The target is large ribosomal subunit protein uL24.

Target sequence: MAKPKIKFVPDSLHVKTGDIVYVISGKDKKMTGKVLKVFPKKGKIIVEGINIVTKHLKPSQVNPQGGVVQKEAAIFSSKVMLFDEKTKSPTRVGYEVRDGKKVRISKKSGEII

Starting binder sequence: GSEEEEEKRERIRNILQYLRNQITLFIRLLEMYEAAGFRSEELAQRIINTARQIIKTIIELIRVLSQ

Co-folded model of the target and the binder:
């Protein structure tokens, strides 16, 4: 009897949409930005102002000339840390219960992220 | 004390680095907006939001420098 293989796909990432993050590696190292979108199945995120690529749009009835646009492309979530806006620095996070619910806390400032 | 002055200098350094990042983002958004033919309401709103954050950061810097 063959044992089924469960493909491990994380249900969530350590960052979520709206978080401010700090890039720890790659060409945008030391930059910060807001997470615009998360792709939990791929382990990737889109961060505002980070990994900007040029995309060539094909002509269509809506846009008959086509064109060139720039947009953020996804990066692996492992390339970022959470950013503490109070201290203006990257931070590790902990979890606490406040007002009866679990919240993420910056280890640098104690602020809810 | 001297520890307080070192903490103040670290705070200023962090504010300046963050301000550089905000300005870099602002310029990138302006370039994206130009590439979109100045017709993207989404990019215009992101530019406005970033400008507001730059102003807040400058005000914070002024406050720290004035202490």
């Amino acid at each position: 009897m063959a044992k089924p293989k469960i493909k491990f796909v994380p249900d969530s990432l350590h960052v979520k949409t709206g978080d401010i993050v700090y890039v720890i590696s790659g060409k945008d190292k030391k930059m910060t930005g807001k997470v615009l979108k998360v792709f939990p199945k791929k382990g990737k995120i889109i961060v505002e102002g980070i990994n900007i690529v040029t995309k060539h749009l094909k002509p269509s009835q809506v846009n008959p000339q086509g064109g060139v646009v720039q947009k953020e492309a996804a990066i692996f979530s492992s390339k970022v840390m959470l950013f503490d806006e109070k201290t203006k620095s990257p931070t590790r996070v902990g979890y606490e219960v406040r007002d009866g619910k679990k919240v993420r806390i910056s280890k640098k400032s104690g602020e809810i992220i | 004390g001297s520890e307080e002055e070192e903490e103040k200098r670290e705070r200023i350094r962090n504010i300046l680095q963050y301000l550089r990042n905000q300005i870099t983002l602002f310029i990138r958004l302006l370039e994206m907006y130009e590439a979109a033919g100045f017709r993207s309401e989404e990019l215009a709103q992101r530019i406005i939001n970033t400008a507001r954050q730059i102003i807040k950061t400058i005000i914070e810097l002024i406050r720290v420098l004035s202490q």

All structures and binding effects described here are computed, and none has been tested by experiment.

## Design 1

Does L29P/E31D damage the binder's interface with the target?

Prediction: Yes, binding likely suffers greatly. The binder's Leu29 and Glu31, in helix 1, only graze the target's Glu48 and Gln70, yet the variant has no reliable pose. Proline may disrupt the helix. The starting binder remains the parent sequence, which changes only when a design beats it.

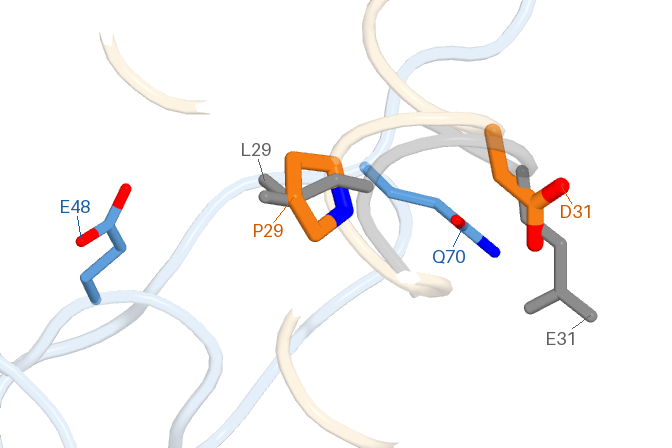
L29P/E31D near target Glu48 and Gln70, with old side chains gray, new ones orange and target residues blue. In every panel, a dashed line is a polar contact in that particular model; a bond that most other predictions lack is treated as absent in the text.

## Design 2

Compared with the parent sequence, does Y18V/E31T improve binding?

Prediction: No, modeled binding declines sharply. Like tyrosine, the binder's Val18 meets the target's Phe83 and Lys88, and position 31 still brushes Gln70. Target Lys88 trades contact with binder Asn14 for Ile15. Valine may fill the space less well than a ring.

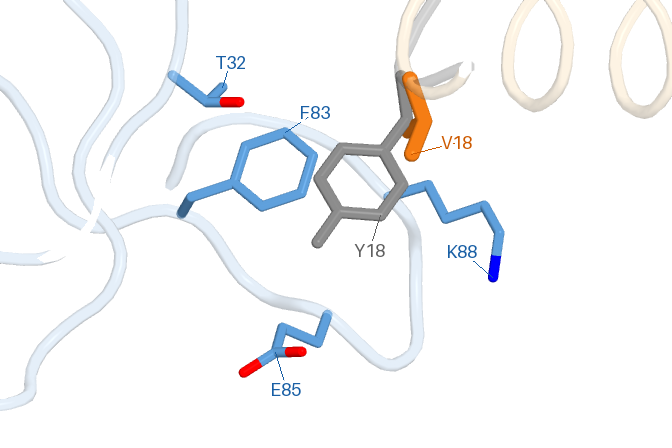
Y18V beside target Phe83 and Lys88.

## Design 3

How does N14Y/L25Y fare against the parent sequence?

Prediction: It likely fares far worse, with no dependable pose. The binder's Asn14 normally hydrogen-bonds to the target's Thr87 backbone and rests against Lys88, while binder Leu25 lies against target Glu48. Either tyrosine could crowd its site.

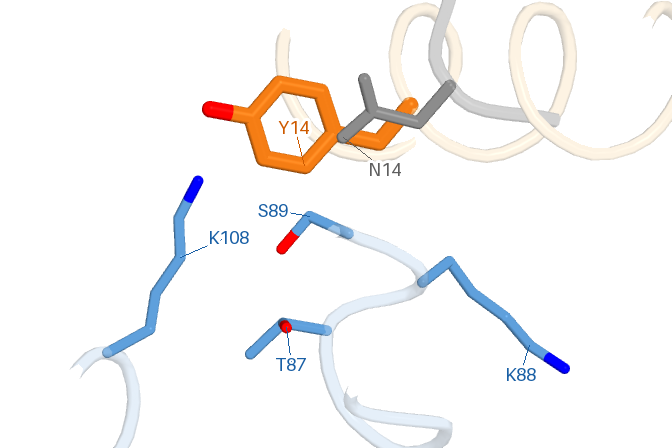
N14Y beside target Thr87 and Lys88.

## Design 4

Does R28K/E60R harm the interface?

Prediction: Yes, binding likely suffers badly, and the pose becomes uncertain. The binder's Arg28 forms a salt bridge with the target's Asp28, hydrogen-bonds to the Gly49 backbone and leans on Ile52. Lysine may not span these partners. In helix 2, binder Glu60 pairs with target Lys88, which arginine could repel.

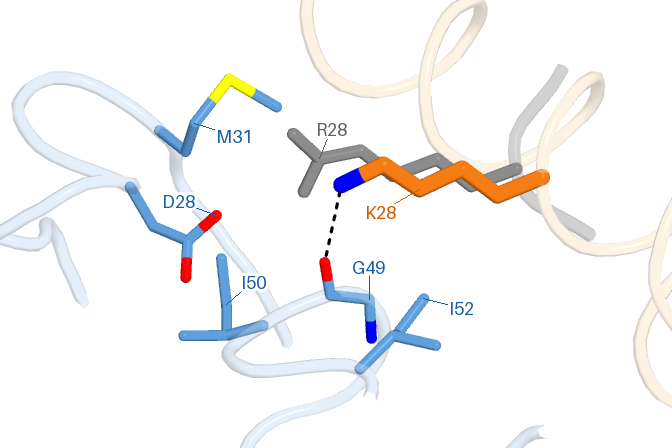
R28K beside target Asp28, Gly49 and Ile52.

## Design 5

Does R11L/E31K bind better than the parent sequence?

Prediction: Yes, modeled binding improves. The binder's Arg11 only skims the target's Lys86, whereas Leu11 settles against Thr87. Binder position 31 stays marginal to target Gln70. Nonpolar contact and one less positive charge near Lys86 may help, though neither replacement is tested alone. This becomes the parent sequence.

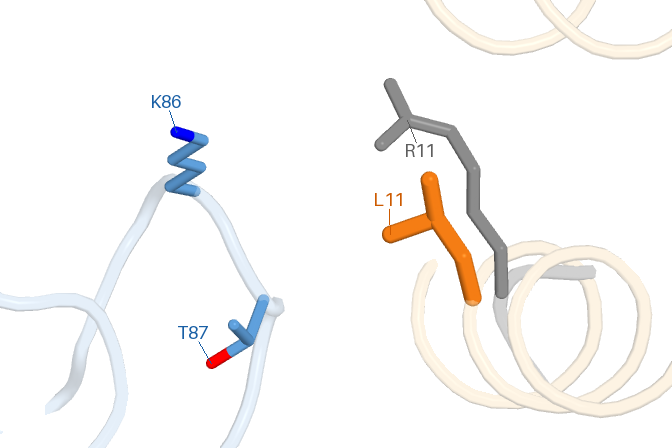
R11L beside target Lys86 and Thr87.

## Design 6

How does L11Y/L25K compare with the parent sequence?

Prediction: It likely fares much worse. The binder's Tyr11 keeps leucine's contact with target Thr87, and binder Lys25 adds a salt bridge to its contact with target Glu48. However, binder Glu60 loses its bridge to target Lys88, so a new charge pair need not bring a net gain.

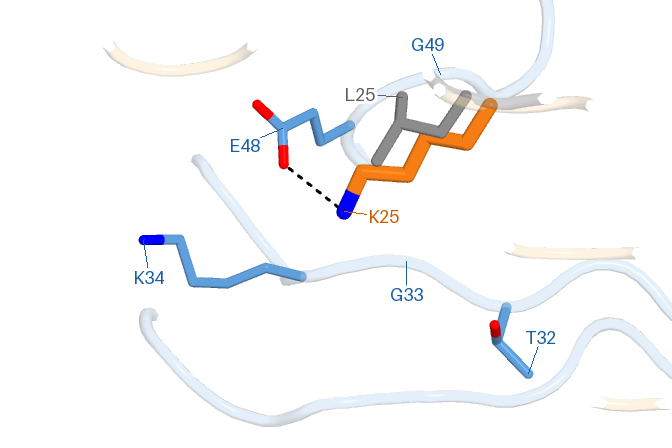
L25K beside target Glu48 and Gly49.

## Design 7

Does Y18F/T24I damage the interface?

Prediction: No, it likely benefits binding. The binder's Phe18 keeps the tyrosine's current contacts with target Thr32, Phe83 and Lys88, and binder Ile24, like threonine, rests on target Met31. Both replacements remove a hydroxyl, which may suit these largely nonpolar contacts. Both carry into the new parent sequence.

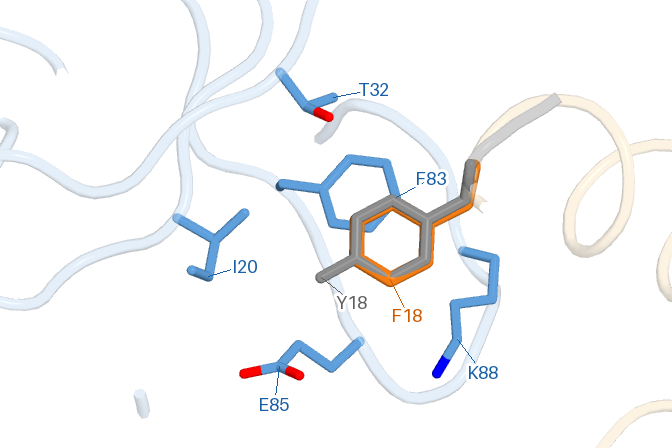
Y18F beside target Thr32, Phe83 and Lys88.

## Design 8

Relative to the parent sequence, does N21P/L25K improve binding?

Prediction: No, expected binding falls steeply, with no trustworthy pose. The binder's Asn21 hydrogen-bonds to the target's Lys30 backbone and touches Met31. Proline cannot donate that bond and may kink helix 1. Lysine also displaces binder Leu25 from beside target Glu48.

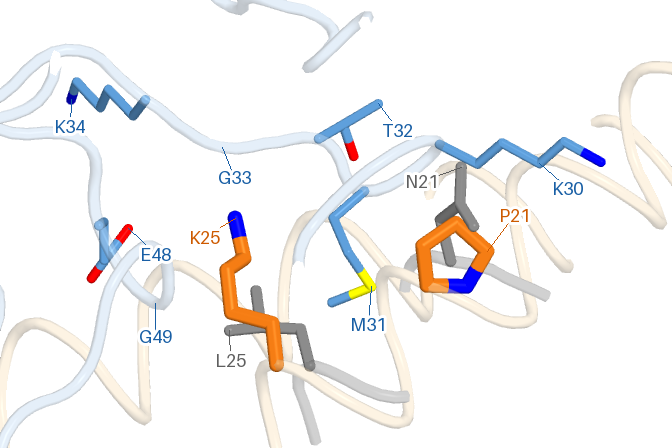
N21P/L25K near target Lys30, Met31 and Glu48.

## Design 9

How does N21L/K31W fare against the parent sequence?

Prediction: It likely fares far worse and lacks a reliable pose. Leucine suits a helix, but its side chain cannot make binder Asn21's hydrogen bond to target Lys30. Binder Trp31 also adds bulk where lysine just brushes target Gln70, so the cause is unresolved.

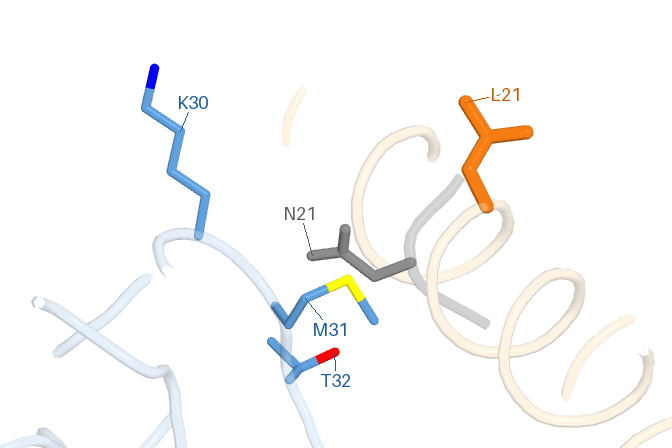
N21L laid onto the parent's pose, beside target Lys30 and Met31.

## Design 10

Does E3P/A35L weaken the interface?

Prediction: No, binding likely benefits. The binder's Ala35 scarcely reaches the target's Val68 and Gln70, while the longer Leu35 lies against Gln70, a plausible source of the gain. Binder position 3 has no lasting target contact either way, and proline is often tolerated where a helix begins. This is the new parent sequence.

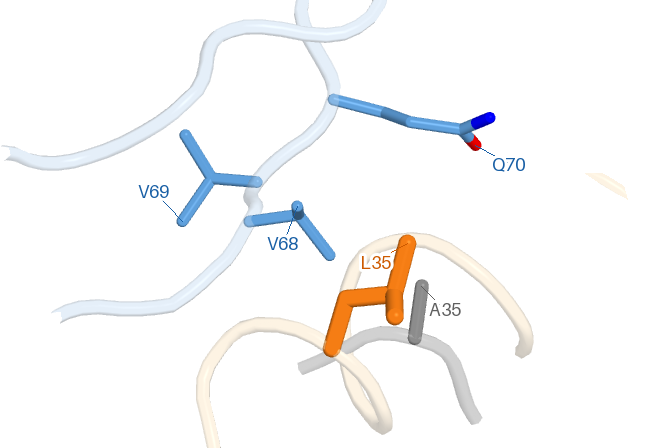
A35L beside target Val68 and Gln70.

## Design 11

Does F18M/R28Y improve on the parent sequence?

Prediction: No, modeled binding drops sharply, leaving no credible pose. Methionine removes the binder's ring from target Thr32, Phe83 and Lys88, and tyrosine lacks the charge that binder Arg28 offers target Asp28. Either loss could matter.

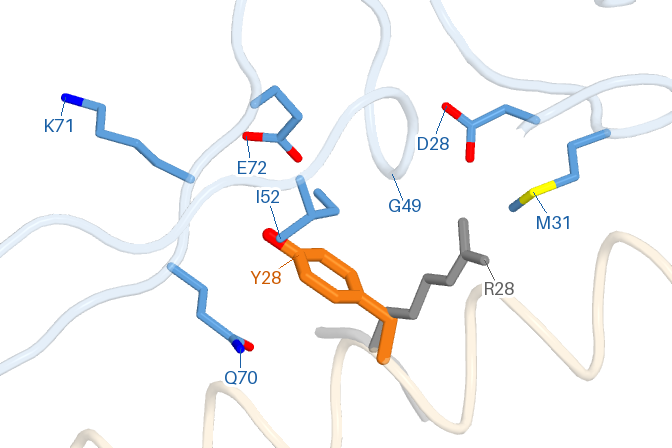
R28Y beside target Asp28, Gly49 and Ile52.

## Design 12

How does N14M/R46N compare with the parent sequence?

Prediction: It likely fares much worse. In helix 2, the binder's Arg46 forms salt bridges with the target's Glu48 and Glu72, whereas neutral Asn46 only touches and hydrogen-bonds to Glu48. Binder Met14 loses the hydrogen bond to target Thr87, and binder Leu11 leaves that residue too. New contacts elsewhere apparently cannot compensate.

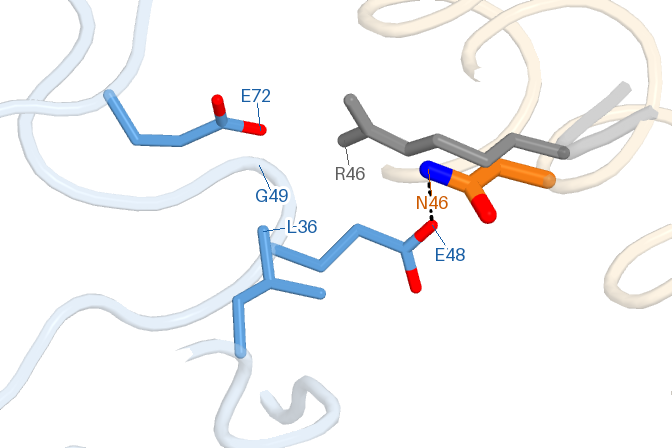
R46N beside target Glu48 and Glu72.

## Design 13

Does M32K/R46N damage the interface?

Prediction: Yes, binding likely suffers greatly, and no pose is convincing. Lysine puts a charge where the binder's nonpolar Met32 meets target Gln70, while Asn46 removes the binder's charge facing target Glu48 and Glu72. Both changes may be costly.

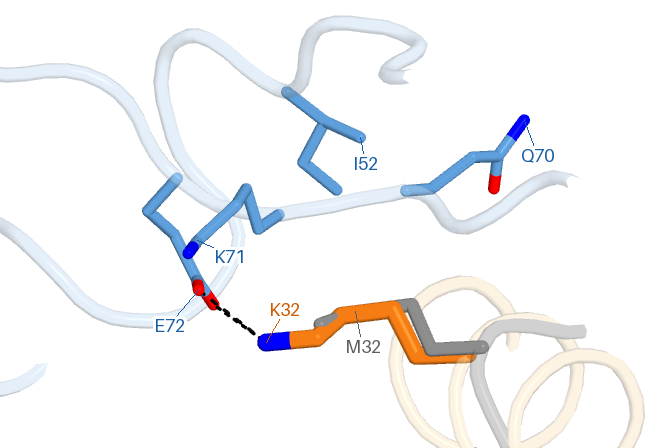
M32K beside target Ile52 and Gln70.

## Design 14

Does I15W/R46N bind better than the parent sequence?

Prediction: No, expected binding declines heavily. The binder's Trp15 presses on target Lys88, which isoleucine only grazes, but binder Glu60 loses its bridge to that lysine. Binder Asn46 offers target Glu48 only a hydrogen bond. The repeated losses with R46N suggest that arginine matters, though it is never replaced alone.

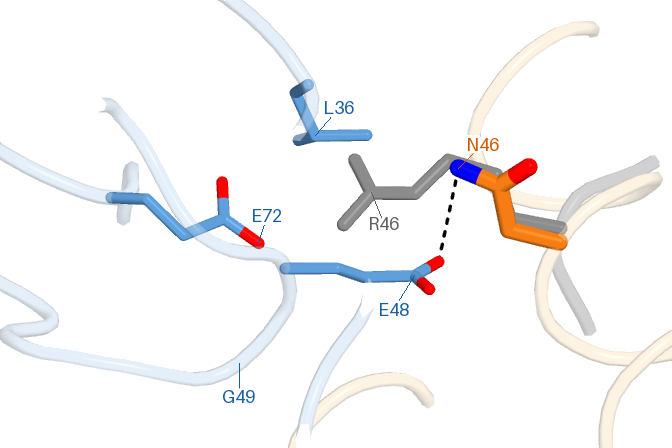
R46N beside target Leu36, Glu48 and Glu72.

## Design 15

How does L25H/K31I fare against the parent sequence?

Prediction: It likely fares far worse. The binder's His25 keeps leucine's contact with target Glu48 and adds Gly49, while binder Ile31 loses a faint touch on target Gln70. These small changes do not explain the drop.

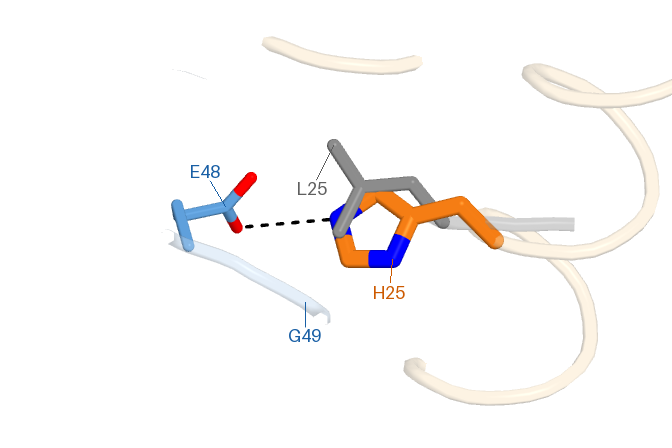
L25H beside target Glu48 and Gly49.

## Design 16

Does N21T/M32H harm the interface?

Prediction: Yes, binding likely suffers badly. The binder's Thr21 stays against target Met31 but hydrogen-bonds to Thr32 instead of the Lys30 backbone. Binder His32 keeps methionine's contact with target Gln70 and adds a bond to its backbone. The original partners and fit may matter more than extra hydrogen bonding.

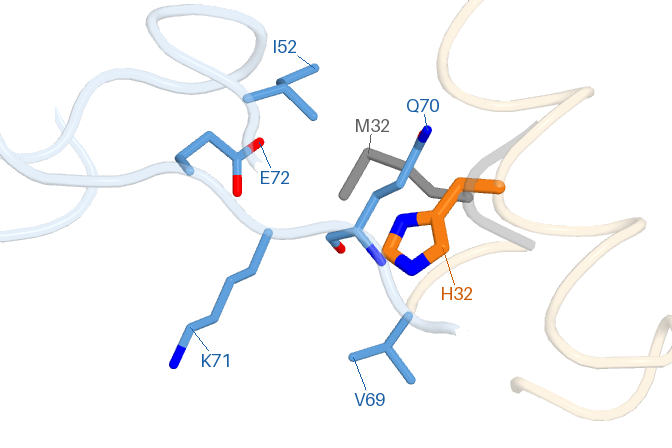
M32H beside target Ile52 and Gln70.

## Design 17

Compared with the parent sequence, does M32E/R46I improve binding?

Prediction: No, modeled binding declines sharply, and the pose shifts. The binder's Ile46 touches target Glu48 and Gly49 without arginine's salt bridges, and binder Glu32 meets target Ile52 instead of Gln70. Binder Arg28 lets go of target Gly49 and Ile52, and binder Leu25 leaves target Glu48. Lost charge pairing may drive the rearrangement.

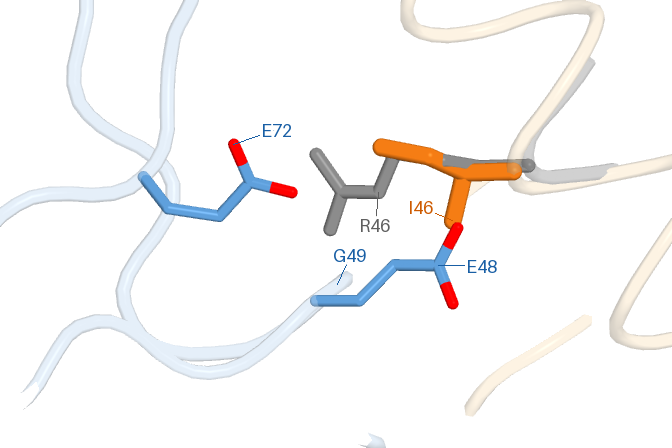
R46I beside target Glu48 and Glu72, with the parent laid onto the new pose.

## Design 18

How does F26L/L35P compare with the parent sequence?

Prediction: It likely fares worse. The binder's Pro35 gives up leucine's contact with target Gln70, only brushes Val68 and may distort helix 1. Binder position 26 has no lasting target contact either way, so any effect there is presumably indirect.

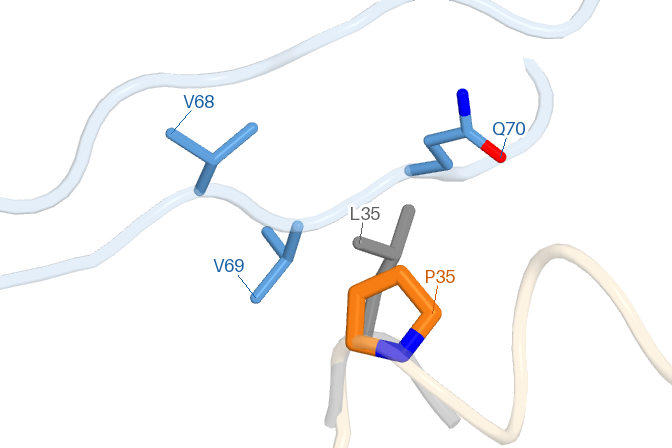
L35P beside target Val68 and Gln70.

## What the predictions favor

Design 10, carrying E3P/R11L/Y18F/T24I/E31K/A35L, is the best overall. It has a confidently modeled interface and is predicted to bind far better than the starting binder.

Final binder sequence: GSPEEEEKRELIRNILQFLRNQIILFIRLLKMYELAGFRSEELAQRIINTARQIIKTIIELIRVLSQ

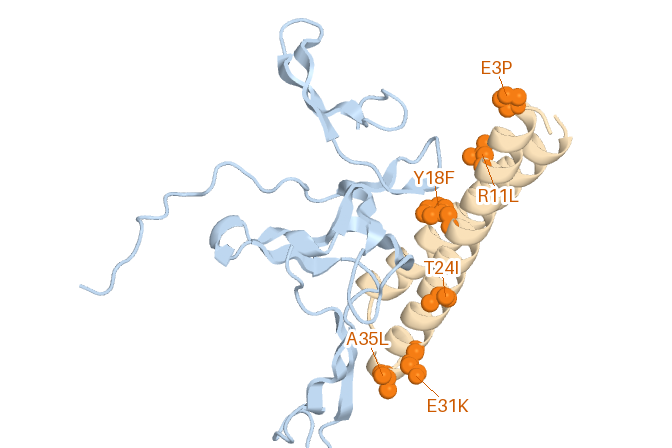
The final complex, with the target pale blue, the binder pale orange and side chains that differ from the start as orange spheres.

The predictions favor keeping the binder's charge pairs: Arg28 with target Asp28, Arg46 with target Glu48 and Glu72, and Glu60 with target Lys88. They also favor compact amides at binder positions 14 and 21, where asparagines hydrogen-bond to the target backbone at Thr87 and Lys30.

Around these polar anchors, the models prefer nonpolar binder side chains: Leu11 on target Thr87, the Phe18 ring on target Thr32, Phe83 and Lys88, Ile24 on target Met31, Leu25 on target Glu48, and Met32 and Leu35 on target Gln70.

They disfavor proline in the contacting stretch of helix 1, loss of the anchors or the ring, and charged or aromatic replacements at binder positions 25 and 32. Because every design changes a pair of residues, each single-position preference remains an inference.